# Substitutions in a minibinder against a Hyphomicrobiales helix-turn-helix protein

An arginine on a loop of the target, a helix-turn-helix protein from Hyphomicrobiales, stood out at the binding site. The 85-residue starting minibinder met it with both aromatic packing and salt bridges.

Target sequence: MAISPSQCRAARALIEWSEERLAKAARVSDRTIIDFERGSKVPPSASLEAIEKALLAAGVEMISEDNAGPGVRLKQGGNEEQAGASMERGGRSSRAGERIR

Starting binder: SRHHLSAQEEAEEDLERLIIDIIVKELARRALARANAPSEEAFEEYYYYNADEYSRYLWDRIDYYRERGLSVAETIRLVVAEALA

All structures and binding effects described here were computed, and none were measured. Each trial was made from and compared with the best design up to that point, called the parent sequence.

## 1. Y49I + W59Y

On the binder's second helix, Tyr49 rested on target Pro44, and Trp59 lay against target Lys24 and Arg27. The variant ranked lower than the parent sequence and could not be placed reliably on the target. A smaller ring at position 59 may have covered the long basic side chains less well, although neither substitution was tested alone.

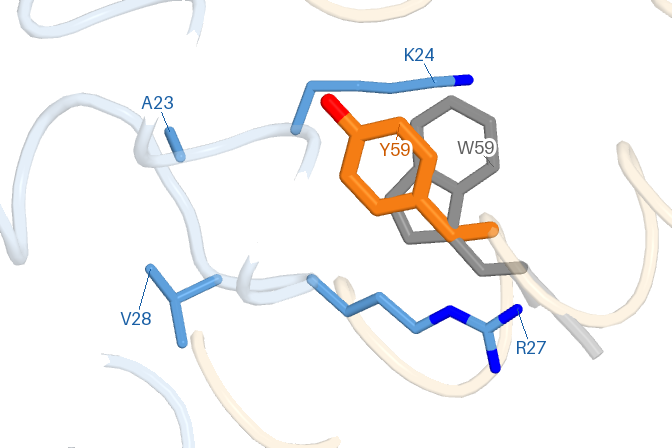
W59Y is shown near target Ala23, Lys24, Arg27 and Val28, with the old side chain gray, the new one orange and target residues blue. Each close-up shows one of several predicted models, with close polar atoms joined by dashes; only those that persist from model to model count as bonds in the text.

## 2. R17Y + W59Q

Binder Arg17, on the first helix, touched target Glu20, while Trp59 covered target Lys24 and Arg27. This pair came out behind in the prediction, with an uncertain binding geometry. Losing the broad indole surface was a plausible cause, as was removing a positive charge beside Glu20.

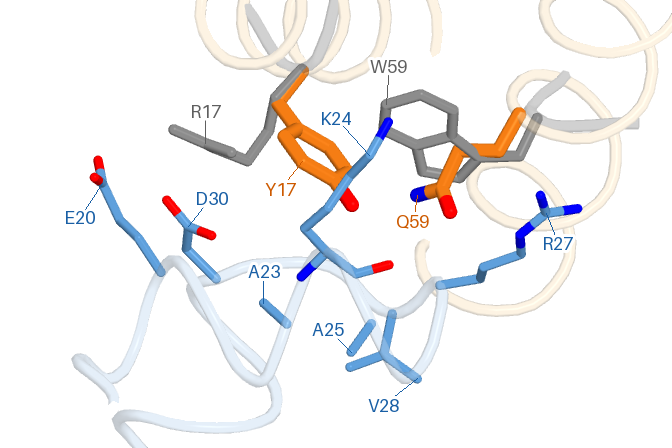
R17Y + W59Q is overlaid on the parent pose near target Glu20, Lys24, Arg27 and Asp30.

## 3. E45R

Binder Glu45, on the second helix, only grazed target Lys41. Reversing its charge was computed to be unfavorable, and no dependable pose emerged. Arginine may have been repelled by the lysine, but so marginal a contact explained little.

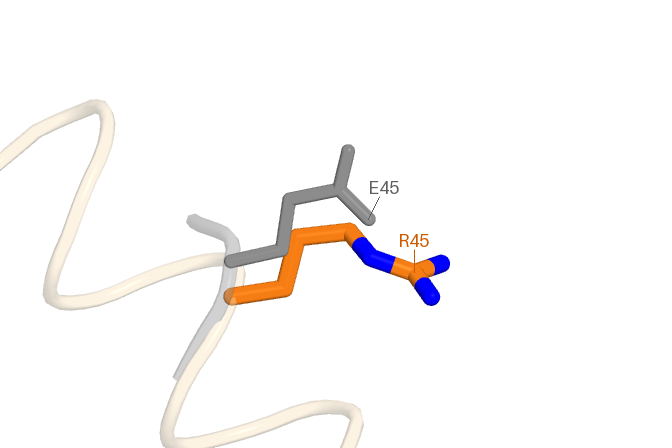
E45R is shown with no target residue near enough to draw.

## 4. R17E + Y48D

Binder Arg17 lay against target Glu20. Tyr48, on the second helix, nestled among target Arg31, Thr32, Asp35, Lys41, Val42 and Pro43 and hydrogen-bonded to the Lys41 backbone. The variant was inferior by the score, and its contacts were unresolved. A short aspartate probably could not fill the ring's space, and both new carboxylates risked meeting acidic target residues.

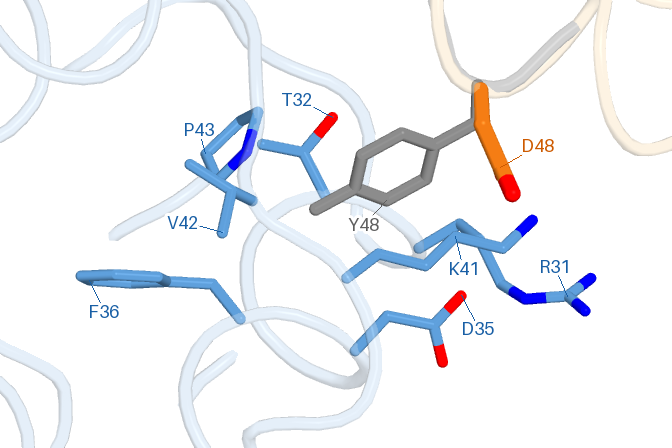
Y48D is overlaid on the parent pose among target Arg31, Thr32, Asp35, Lys41 and Val42.

## 5. R17E

Here binder Arg17, next to target Glu20, was replaced alone. The substitution was predicted to impair binding and gave no trustworthy pose. Glutamate was thus unfavorable even with binder Tyr48 intact, likely because it faced another negative charge.

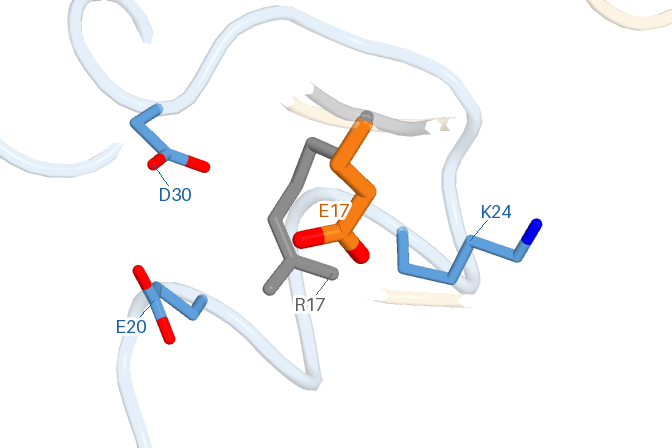
R17E is overlaid on the parent pose beside target Glu20, Lys24 and Asp30.

## 6. R2K + Y49A

Arg2, in the binder's N-terminal loop, had no lasting target contact, whereas Tyr49 leaned on target Pro44. The design ranked lower, and its placement was uncertain. Both replacements of Tyr49 had removed an aromatic ring, which may have mattered in this parent, but each came with another substitution.

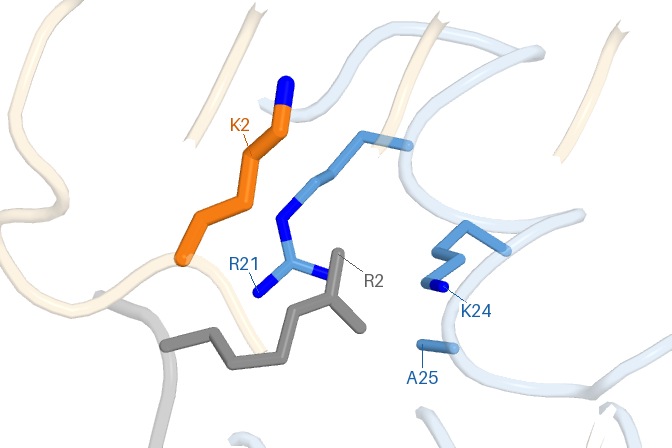
R2K is overlaid on the parent pose near target Arg21, Lys24 and Ala25.

## 7. E13F + D21R

On the binder's first helix, Glu13 touched target Lys24, and Asp21 had no consistent partner. The pair came out ahead in the prediction, and both substitutions entered the parent sequence.

In a shifted pose, Phe13 spread across target Glu20, Arg21 and Lys24, while binder Arg21 made no stable contact. Binder Tyr48 gained a hydrogen bond to the target Val42 backbone, Asp52 gained one to target Ser29, and Asp63 formed a salt bridge with target Lys24. Tyr48 left target Asp35, and Tyr49 left target Pro44. The phenyl ring plausibly suited the hydrocarbon stems of the charged target side chains, though the binder's less negative charge could also have helped.

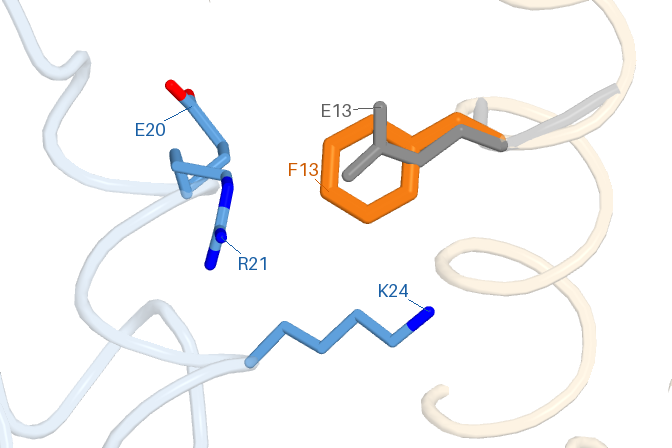
E13F is shown against target Glu20, Arg21 and Lys24, with the old binder overlaid on the new pose.

## 8. R56K

Binder Arg56, on the second helix, lay against target Arg27. With lysine there, the design was far superior by the score and became the parent sequence. The pose moved, but Lys56 still touched Arg27, so the contacts did not explain the large gain. Lysine may have fitted beside the target arginine more easily than a bulky guanidinium group did.

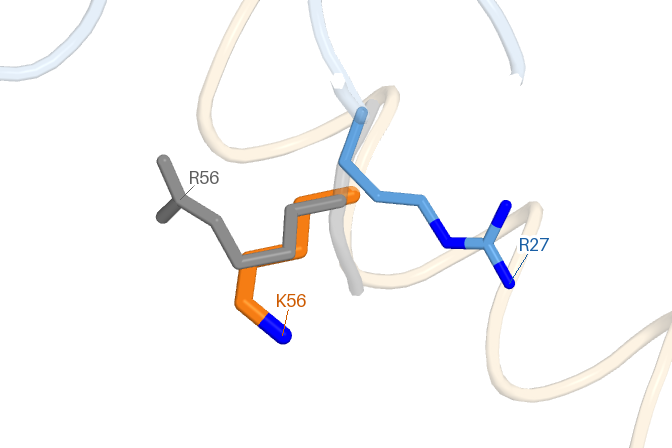
R56K is shown beside target Arg27.

## 9. R17L + S55H

Binder Arg17 now touched target Glu20 and formed a salt bridge with target Asp30. Ser55, on the second helix, met target Val28. The variant ranked higher, and both substitutions were carried forward.

Leu17 kept the Glu20 contact without the salt bridge, and His55 reached target Ser29 as well as Val28. As the pose adjusted, binder Arg21 paired with target Glu20, and Asp52 lost its recently gained hydrogen bond to Ser29. Wider loop coverage and the new ion pair may have outweighed the losses, but neither substitution could be credited alone.

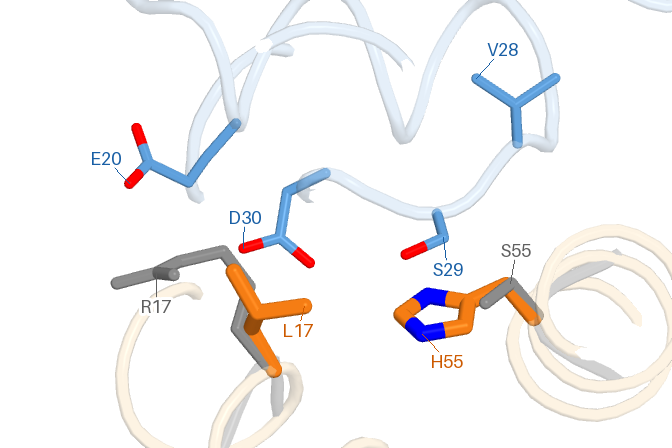
R17L + S55H is shown near target Glu20, Val28, Ser29 and Asp30, with the old binder overlaid on the new pose.

## 10. H3Y + F13L

His3, in the binder's N-terminal loop, brushed target Arg21, and Phe13 covered target Glu20 and Lys24. The combination was computed to be unfavorable. Tyr3 reached target Ile15 and Asn79 and made backbone hydrogen bonds with target Trp17 and Arg21, while Leu13 kept the phenylalanine's partners. The binder shifted, however, losing the salt bridges from its Arg21 to target Glu20 and from its Asp63 to target Lys24. Those losses may have cost more than the new contacts supplied.

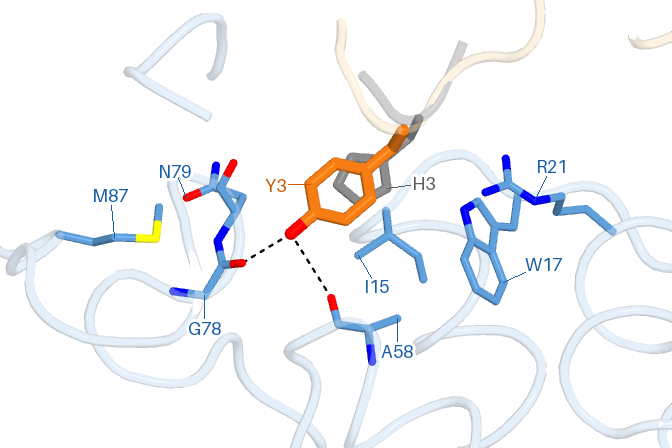
H3Y is shown among target Ile15, Trp17, Arg21 and Asn79.

## 11. E16I + K25D

Neither Glu16 nor Lys25, on the binder's first helix, held a persistent target contact in this parent. The variant came out far behind in the prediction and lacked a reliable pose. Direct contacts offered no explanation, though altered charge pairing along the helix was one possibility.

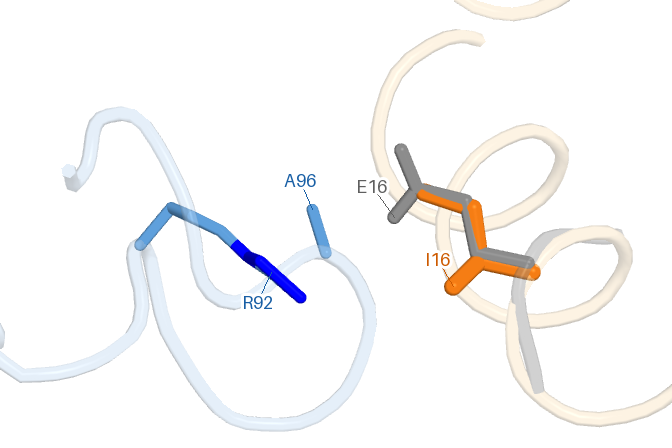
E16I is overlaid on the parent pose near target Arg92 and Ala96.

## 12. L17K + D52S

Binder Leu17 touched target Glu20. Asp52, on the second helix, sat against target Val28 and hydrogen-bonded to Thr32, Ser47 and the Ser29 backbone. These substitutions were predicted to impair binding greatly, leaving the interface undefined. Serine was probably too short to replace the carboxylate's network, although Lys17 may have contributed.

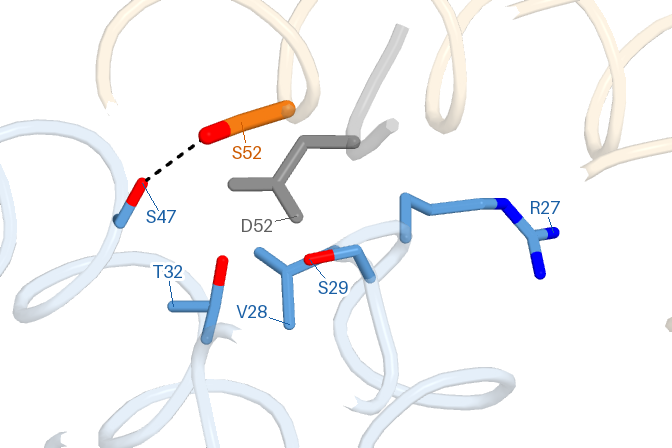
D52S is shown with target Arg27, Val28, Ser29, Thr32 and Ser47.

## 13. S1G

Ser1, at the binder's N-terminus, had no regular contact with the target. The variant ranked about level with the parent sequence, which was retained. Although the pose shifted, Gly1 also found no lasting partner, as expected for a position outside the interface.

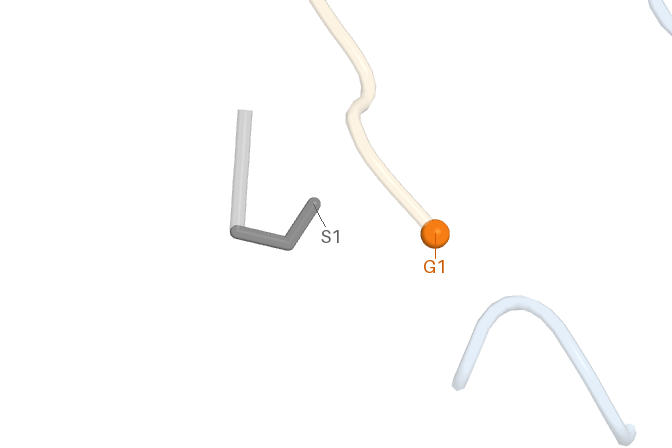
S1G is shown with the old binder overlaid on the new pose and no target residue within drawing range.

## 14. F13E + L18M

Binder Phe13 lay over target Glu20 and Lys24, while Leu18 on the same helix had no steady partner on the target. The design was far inferior by the score and could not be positioned with confidence. Restoring glutamate likely sacrificed ring packing and put a negative charge near Glu20, though an effect of Met18 was not excluded.

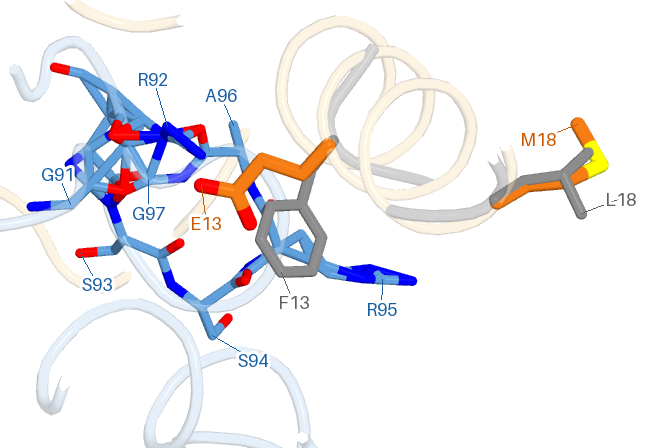
F13E + L18M is overlaid on the parent pose, with target Gly91 through Glu98 drawn.

## 15. Y48A + D60L

On the binder's second helix, Tyr48 by now touched only target Lys41, and Asp60 formed a salt bridge with target Arg27. The variant ranked far lower, with no credible pose. Losing the ring, the charge pair or both could have been responsible.

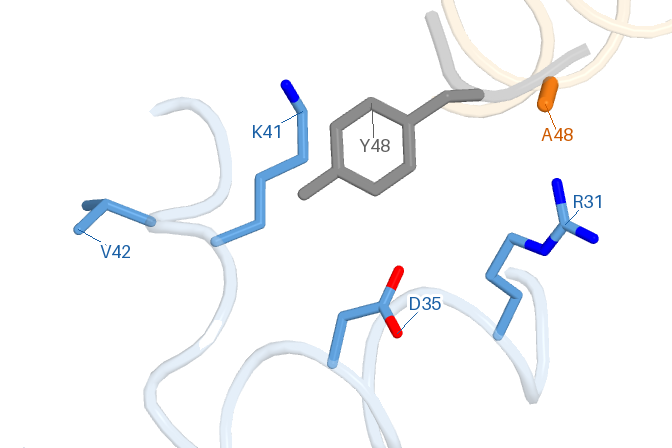
Y48A is shown near target Arg31, Asp35, Lys41 and Val42.

## 16. R2L + D52P

Binder Arg2 skimmed target Ala85 and Glu88, while Asp52 touched target Val28 and hydrogen-bonded to Ser29, Thr32 and Ser47. The pair was computed to be strongly unfavorable, and the new contacts could not be assigned. Proline was the likelier cause, since its side chain cannot make those bonds and tends to disrupt helices, but it was not tested alone.

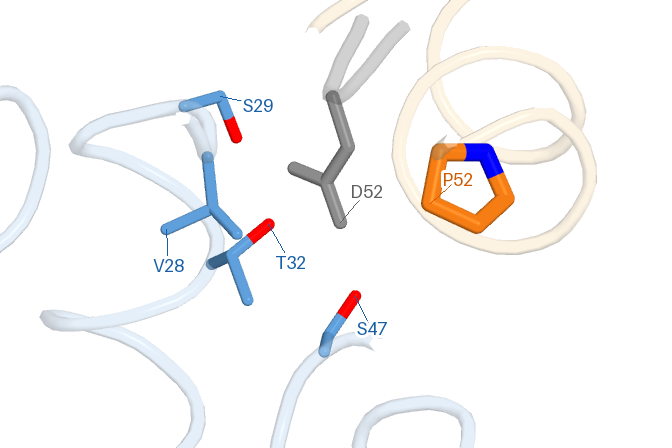
D52P is shown beside target Val28, Ser29, Thr32 and Ser47.

## The final design and what the predictions favored

The best design came from trial 9 and carried E13F + R17L + D21R + S55H + R56K. It ranked far higher than the start, and its interface was predicted with confidence.

Final binder: SRHHLSAQEEAEFDLELLIIRIIVKELARRALARANAPSEEAFEEYYYYNADEYHKYLWDRIDYYRERGLSVAETIRLVVAEALA

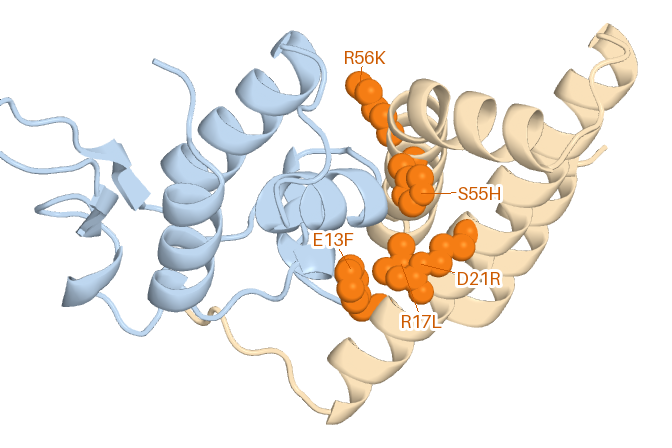
The final complex is shown with the target pale blue, the binder pale orange and the side chains that differ from the start as orange spheres.

On the binder's second helix, the predictions favored an aspartate at position 52 to hydrogen-bond with target Ser29, Thr32 and Ser47. Around target Lys24 and Arg27, they favored a broad aromatic side chain at 59 and carboxylates at 60 and 63, although 63 was never varied. Lysine in place of arginine at 56 was the only gain traced to a single substitution. Binder His55 against target Val28 and Ser29, and Tyr48 against target Lys41, completed this face.

On the first helix, the favored design laid Phe13 over target Glu20 and Lys24 and Leu17 against Glu20, with binder Arg21 bridging to target Glu20 and Asp30. In the preceding loop, Leu5 touched target Arg21.

The predictions disfavored glutamate at binder position 17 and arginine at 45. Paired substitutions also argued, less directly, against glutamate at 13, smaller side chains at 48 or 59, loss of the aspartate at 52 or 60, and E16I + K25D. Overall, they favored nonpolar surfaces on the stems of the target's charged residues, opposite charges at their tips, and an intact hydrogen-bond network around binder Asp52.